A leucine set in a β-strand, among largely charged and polar neighbours, was the most distinctive residue of the site studied on this DUF1918 domain-containing protein. The binder was an antibody Fv, numbered sequentially along each chain. All structures and binding effects described here were computational predictions, not laboratory measurements.

Target sequence: MRATVGDQLVQHGRVVGQHDKVGEIVEILGQEGHPPYRVRFEDGHEGLCSPGPDTEIRHKDTAR

Starting design: VH: QVQLKQSGPGLVQPGGSLSITCTVSGFSLTGNEVHWVRQSPGKGLEWLGVISDEGATAYNTPFTSRLSINKDNSKSQVFFKMNSLQSNDTAIYYCARNYIPRGLPLDYWGQGTLVTVSA VL: DIQMTQSPVILSVSPGERVSFSCRASQSIGDRLHWYQQRTNGSPRLLIKYASELISGIPSRFSGSGSGTDFTLSINSVESEDIADYYCQQSYRTRRTFGAGTKLELK

Predicted complex (target, then binder):
């Protein structure tokens, strides 16, 4: 898994009614874009994440 | 009331291992990060690593090969282990809280654990 | 690595004087700068978060200012209980760094 600063980290809900949790990657602590990441979520919460299988990286391809 | 209480090993032989338990009360580890910082006359305050509320860890580069941080949320305990200690690892070791909703600074600190490395 | 430079090394003042502590970062850190007090034999105590936000329970004679690279901690009327070492710390990176400290002492 590789990311750059500004990419989105999306944690998908596992149960009915649980919404996806979306955040912006603000710091990459692993080498060559690898986790862990520091992530700022929409609720203002900021935390250190090591993404699991329910986590998606959405790249900031701003041209599209 | 928020408290972080550290166990104390005291004396470590060169090449030995250091283990410190940080027991927290007045808050939950599931909403907080715990950081480790040491203080020595030679290097002052030096950040060592962090364990997040989710259990993710990051370590300061010089320590990545010999430091591990773990926790048990149900026991409100964070475990610090460092191997291969030498005389320049003599310092006071602290655990400190970072409250997650805004990534606050290290707002509450343990009492410190003095670690002396000598033959 | 973000280096934090504090000056001066020692401040010697009389009670009631205003005093200022300087902290400079080697790169811009926005407002991610925090100030700590450490008394003899004590743990660091958070005074100011985010450059200027006073922590609940800290006396109002303490204040902080600055952004980017230059930051100041001030005590507008020093009291004897303020005798301590003072440190700045950046949280712009997960890897925190601290200044070397400024000792406040009474004349």
């Amino acid at each position: 898994m590789r990311a750059t600063v500004g990419d989105q980290l999306v944690q998908h809900g596992r149960v009915v009614g649980q919404h996806d949790k979306v955040g912006e990657i603000v710091e990459i602590l692993g080498q060559e874009g690898h986790p862990p990441y520091r992530v700022r979520f929409e609720d203002g919460h900021e935390g250190l994440c090591s993404p699991g299988p329910d986590t998606e990286i959405r790249h900031k391809d701003t041209a599209r | 009331q928020v408290q972080l209480k550290q166990s104390g090993p005291g004396l470590v032989q060169p090449g030995g291992s250091l283990s410190i338990t940080c027991t927290v009360s007045g808050f939950s580890l599931t909403g907080n990060e715990v950081h480790w910082v040491r203080q020595s006359p030679g290097k002052g305050l030096e950040w060592l690593g962090v364990i997040s509320d989710e259990g993710a860890t990051a370590y300061n580069t010089p320590f990545t090969s010999r430091l591990s941080i773990n926790k048990d949320n149900s026991k409100s305990q964070v475990f610090f282990k460092m191997n291969s200690l030498q005389s320049n690892d003599t310092a006071i070791y602290y655990c400190a809280r970072n409250y997650i909703p805004r990534g606050l600074p290290l707002d509450y600190w343990g009492q410190g654990t003095l670690v002396t490395v000598s033959a | 690595d973000i280096q934090m430079t504090q000056s001066p090394v020692i401040l010697s003042v009389s009670p009631g004087e205003r005093v200022s502590f300087s902290c400079r970062a080697s790169q811009s850190i926005g407002d991610r700068l925090h100030w700590y007090q450490q008394r003899t034999n004590g743990s660091p105590r958070l005074l100011i978060k985010y450059a200027s936000e006073l922590i609940s329970g800290i006396p109002s004679r303490f204040s902080g200012s600055g952004s980017g690279t230059d930051f100041t901690l001030s005590i507008n009327s020093v009291e004897s209980e303020d005798i301590a070492d003072y440190y700045c710390q950046q949280s712009y990176r997960t890897r925190r760094t601290f200044g070397a400290g400024t000792k406040l002492e009474l004349k």

Initially, heavy E33 and S52 hydrogen-bonded to the backbone of that leucine, target L48, while heavy I100 lay against target H45. Light R32 formed a salt bridge with target E46, and light T94 engaged target E27, L29 and R38. Each step mutated the incumbent, the best design so far, and was compared with it.

With heavy A58→L, the predicted association deteriorated. In CDR-H2, the alanine had grazed target L29 and L48, whereas the leucine packed against L29. That apparently suitable hydrophobic contact did not explain the loss, and the alanine was kept.

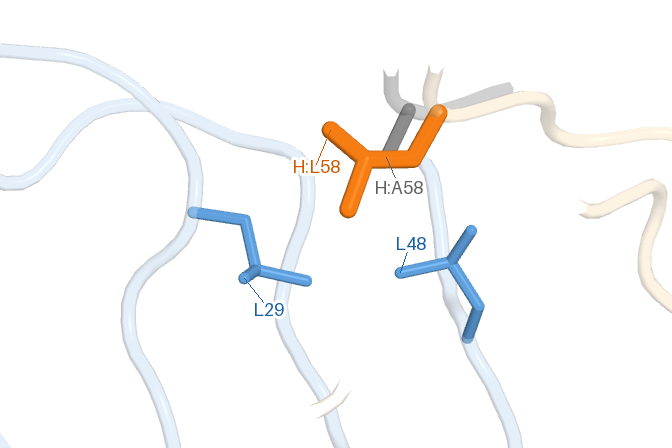
Heavy A58→L near target L29 and L48, with the old side chain gray, the new one orange and target residues blue. These views use one predicted model apiece and draw its polar contacts as dashes; a bond that most other predictions lack is treated as absent in the text.

Heavy R102→F/light R32→N gave a predicted loss of affinity and was dropped. Heavy R102, in CDR-H3, had made no stable contact, while light R32, in CDR-L1, had paired with target E46. Asparagine cannot form that salt bridge, but the variant had no reliable pose from which to assign a cause.

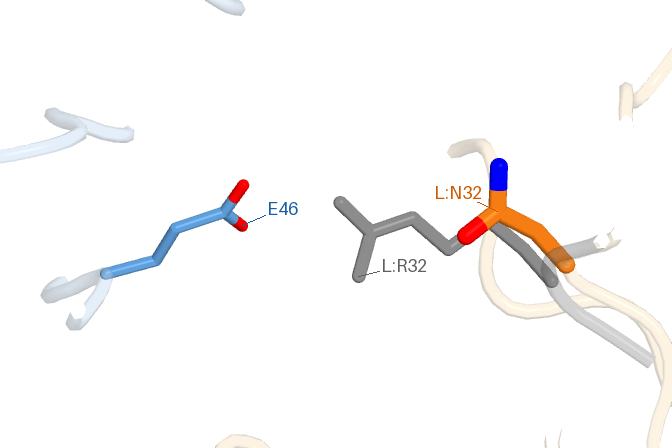
Light R32→N beside target E46.

The light R32→N/R96→M variant, modelled in complex, seemed no different as a binder, leaving the incumbent in place. The bridge to target E46 disappeared, but so did the like-charge approaches of light R32 to target R40 and light R96 to target R38. Heavy L104 also came to rest against target R38. Reduced repulsion may have offset the lost bridge.

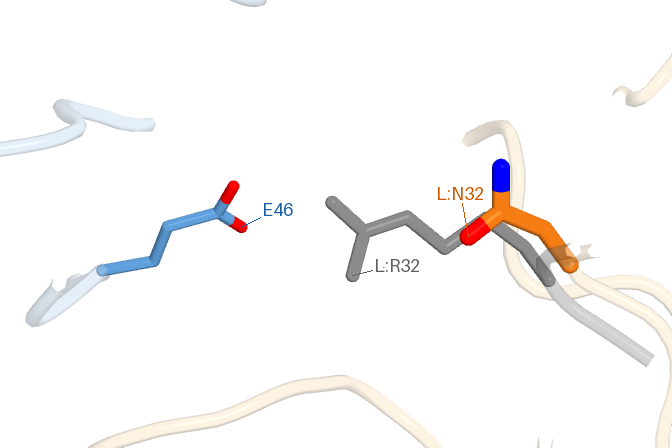
Light R32→N and target E46.

Heavy S52→W/E54→D/light Y92→N/R93→Y was predicted to bind far less tightly and was rejected. No dependable pose emerged. Heavy S52 had fitted against target L48, and light R93 against target E27. Tryptophan may have been too bulky for the serine's place, though no mutation was tested alone.

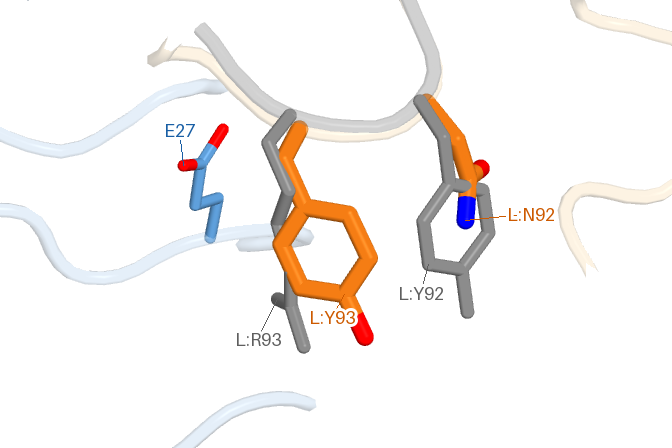
Light R93→Y and Y92→N near target E27, with the variant laid onto the incumbent's pose.

With heavy A56→F/I100→M/light R93→S/R96→G, the computed association weakened, and the incumbent stood. The mutations altered residues that had packed against target L48 (heavy A56), H45 (heavy I100) and E27 (light R93). The new pose was too uncertain to show which mattered.

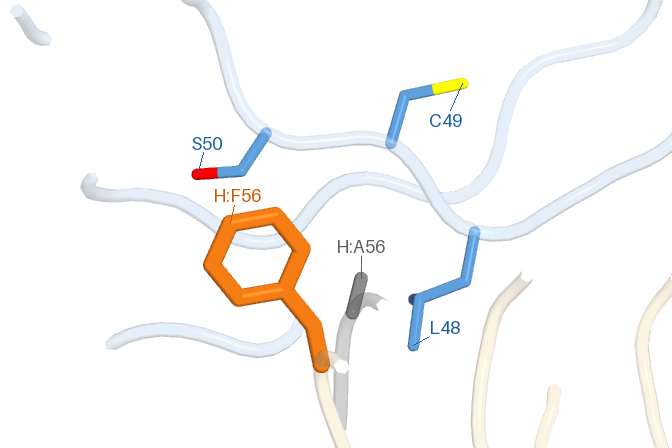
Heavy A56→F near target L48, C49 and S50.

Heavy P101→R/R102→S brought a predicted affinity gain and became the incumbent. The proline had only brushed target H45, whereas the new arginine formed a salt bridge with target D43. Position 102 made no lasting contact either way. Moving the positive charge along CDR-H3, within reach of a carboxylate, was the likeliest explanation.

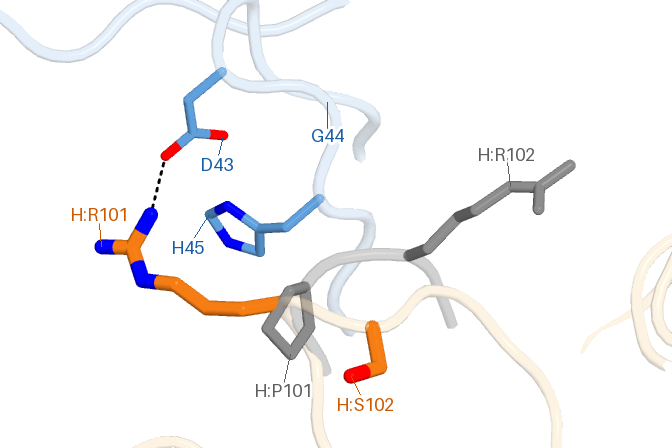
Heavy P101→R and R102→S near target D43, G44 and H45.

The heavy P105→Y variant was modelled as a stronger binder and was carried forward. Neither residue held a contact with the target, and the hydrogen bond from heavy E33 to the target L48 backbone was lost. The contacts therefore did not explain the gain, which perhaps reflected a change in CDR-H3 conformation.

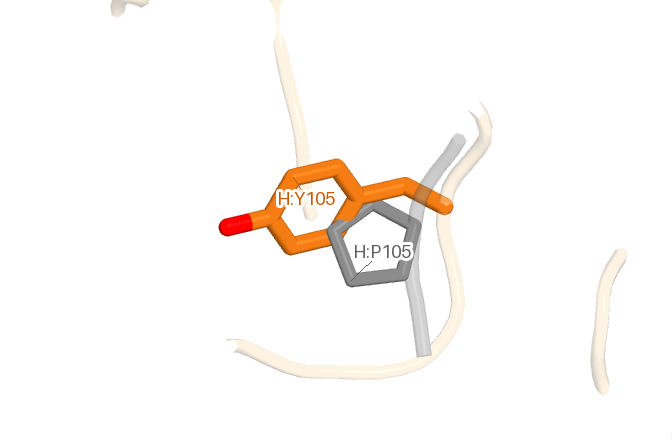
Heavy P105→Y, with no target residue close enough to be drawn.

Heavy S52→G/E54→D/S102→R/light L33→V was predicted to bind more tightly and was adopted. Heavy G52 gave up the serine's hydrogen bond and packing at target L48, but heavy E33 regained its bond there. Heavy D54 hydrogen-bonded to the backbone of target S50, where the longer glutamate had merely skimmed nearby residues. Heavy R102 and light V33 formed no persistent contacts, and heavy R101 approached the like charge of target K21. Smaller side chains may have seated CDR-H2 better, although the credit could not be divided.

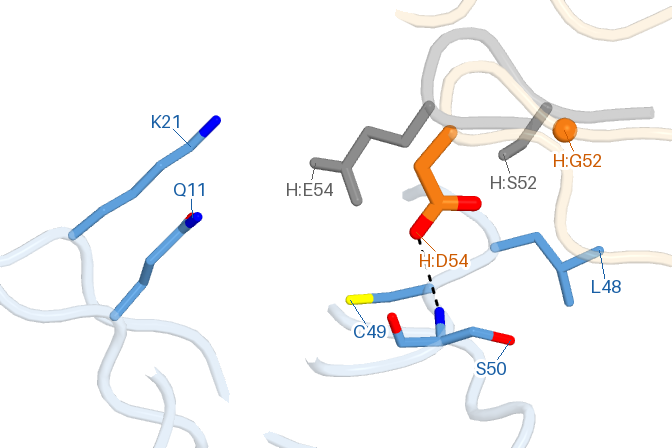
Heavy E54→D and S52→G near target Q11, K21, L48, C49 and S50.

With heavy A58→L/I100→F/light R32→W/T94→K, the predicted association deteriorated sharply, and the variant, lacking a credible pose, was discarded. Larger residues had replaced those meeting target L29, H45 and E46. Lysine also removed the hydrogen-bonding hydroxyl of light T94 and may have brought positive charge too near target R38.

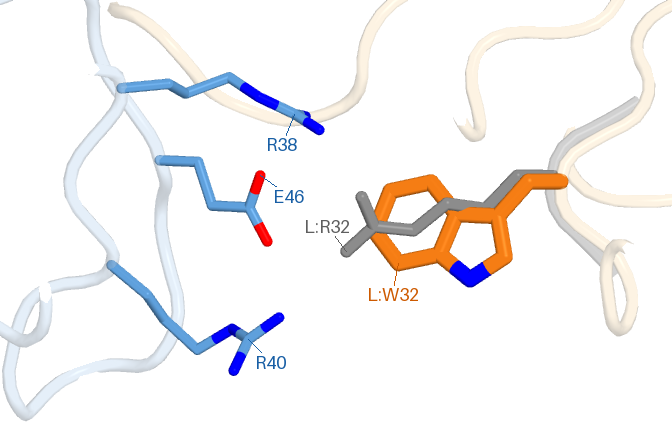
Light R32→W near target R38, R40 and E46, with the variant laid onto the incumbent's pose.

Light R93→P produced a large predicted affinity loss and was not retained. The arginine had by then only skirted target E27 and R38, whereas proline packed against both, and heavy R101 no longer neighboured target K21. These contacts did not account for the loss. Proline, which restricts the backbone and lacks an amide hydrogen, may have strained CDR-L3.

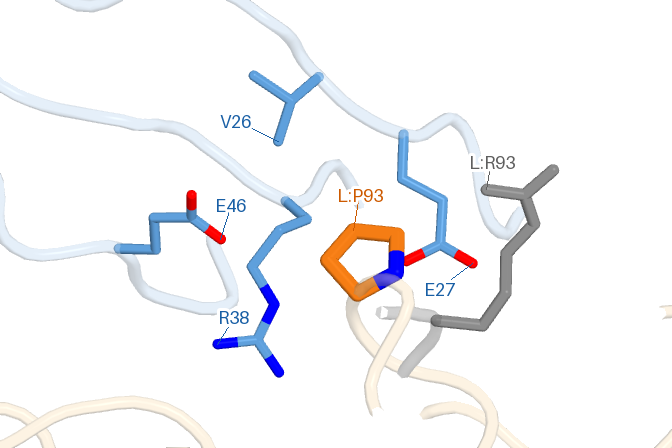
Light R93→P near target V26, E27, R38 and E46.

The heavy T57→S/light Y92→F variant bound about as well in the model, so the incumbent remained. Heavy residue 57 still touched target P36 and L48 only lightly, and heavy A58 gained packing against L48. Target R38 lost its hydrogen bond with light T94 but bonded to the backbones of light S91 and F92, apparently an even exchange.

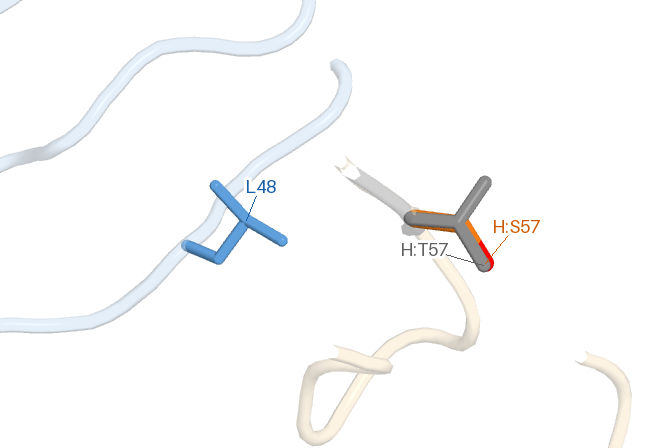
Heavy T57→S beside target L48.

Heavy I100→L/light R32→Y was expected to bind less tightly and was set aside. Leucine only grazed target H45, E46 and G47, where isoleucine had packed against H45. Tyrosine reduced the bridge with target E46 to a slight touch. These losses may have outweighed the relief of like-charge approaches to target K21, R38 and R40.

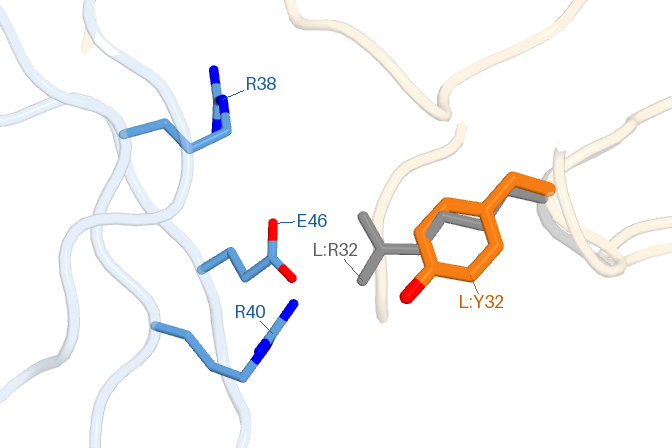
Light R32→Y near target R38, R40 and E46.

With heavy I100→L/R101→H/L104→M/light T94→I, the modelled association deteriorated greatly, and the incumbent was kept. Heavy L100 and M104 preserved the packing against target H45 and E46, so leucine could fill position 100 here. Heavy H101, shorter than arginine and mostly neutral, lost the bridge to target D43. Light I94 kept its backbone bond to target E27 but, lacking a hydroxyl, lost the side-chain bonds to E27 and R38. The missing polar contacts were the probable cause.

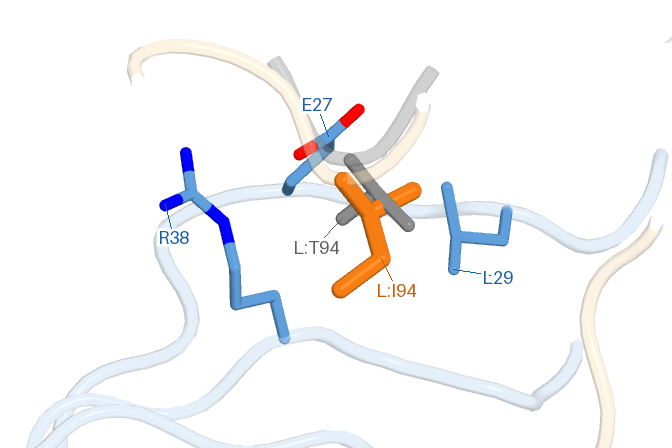
Light T94→I near target E27, L29 and R38.

Heavy G52→E/I100→V/R101→H/light R32→Q gave a large predicted affinity loss and was rejected. It removed the arginines that had paired with target D43 and E46, and put a carboxylate beside hydrophobic target L48. Without a trustworthy pose, these remained only possible causes.

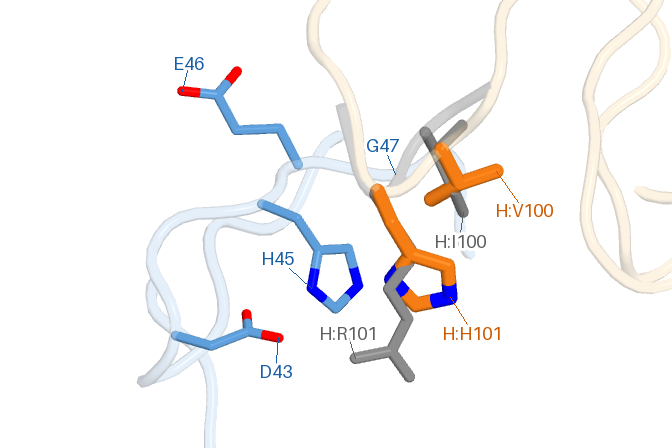
Heavy R101→H and I100→V near target D43, H45, E46 and G47, with the variant laid onto the incumbent's pose.

The heavy E33→I/I100→N/light S91→D/T94→H variant was modelled as a far weaker binder, with no settled pose, and was not adopted. Isoleucine could not reproduce the bond of heavy E33 to target L48, asparagine made the partner of target H45 polar, and light T94 lost its hydroxyl. Any of these could have contributed.

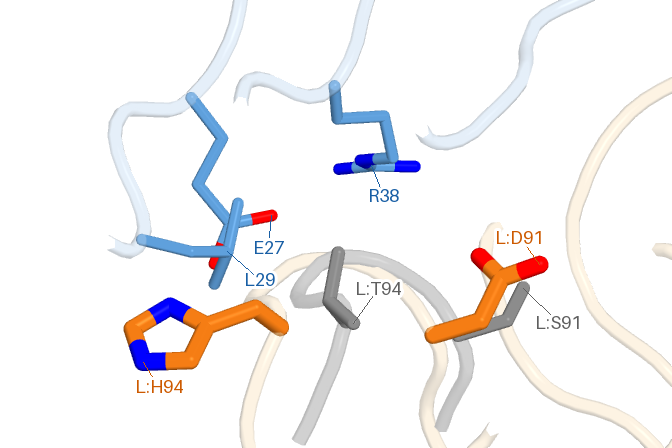
Light T94→H and S91→D near target E27, L29 and R38, with the variant laid onto the incumbent's pose.

The best design overall carried heavy S52→G/E54→D/P101→R/P105→Y/light L33→V, with heavy R102 restored. It had a confidently modelled interface and was predicted to bind far better than the start.

Final design: VH: QVQLKQSGPGLVQPGGSLSITCTVSGFSLTGNEVHWVRQSPGKGLEWLGVIGDDGATAYNTPFTSRLSINKDNSKSQVFFKMNSLQSNDTAIYYCARNYIRRGLYLDYWGQGTLVTVSA VL: DIQMTQSPVILSVSPGERVSFSCRASQSIGDRVHWYQQRTNGSPRLLIKYASELISGIPSRFSGSGSGTDFTLSINSVESEDIADYYCQQSYRTRRTFGAGTKLELK

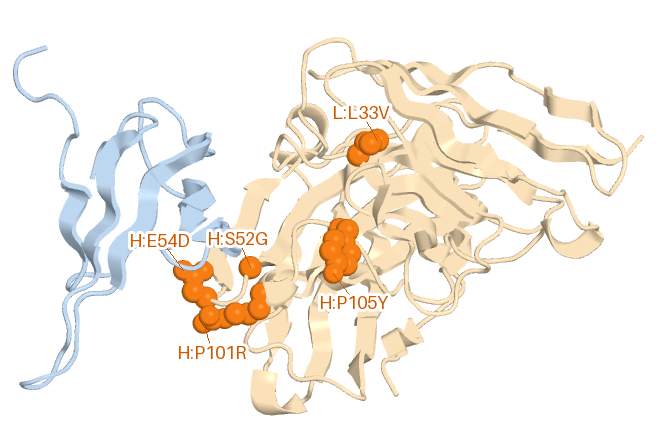
The final complex, with the target pale blue, the binder pale orange and side chains that differ from the start as orange spheres.

The predictions favored a compact CDR-H2 against target L48 and L29, with glycine at heavy 52 and alanines at 56 and 58, alongside carboxylates at heavy 33 and 54 bonding to the target L48 and S50 backbone. In CDR-H3 they favored arginine at 101 for target D43, aliphatic residues at 100 and 104 against target H45 and E46, and tyrosine over proline at 105. Light 94 appeared to need a small hydroxyl-bearing residue for target E27 and R38, although it was never mutated alone. Light R32 paired with target E46, but proved replaceable when light R96 was also neutralized. The clearest mutations to avoid were leucine at heavy 58 and proline at light 93, both of which added packing yet lowered predicted affinity. On less direct evidence, bulk at heavy 52 or 56 and histidine at heavy 101 were also disfavored.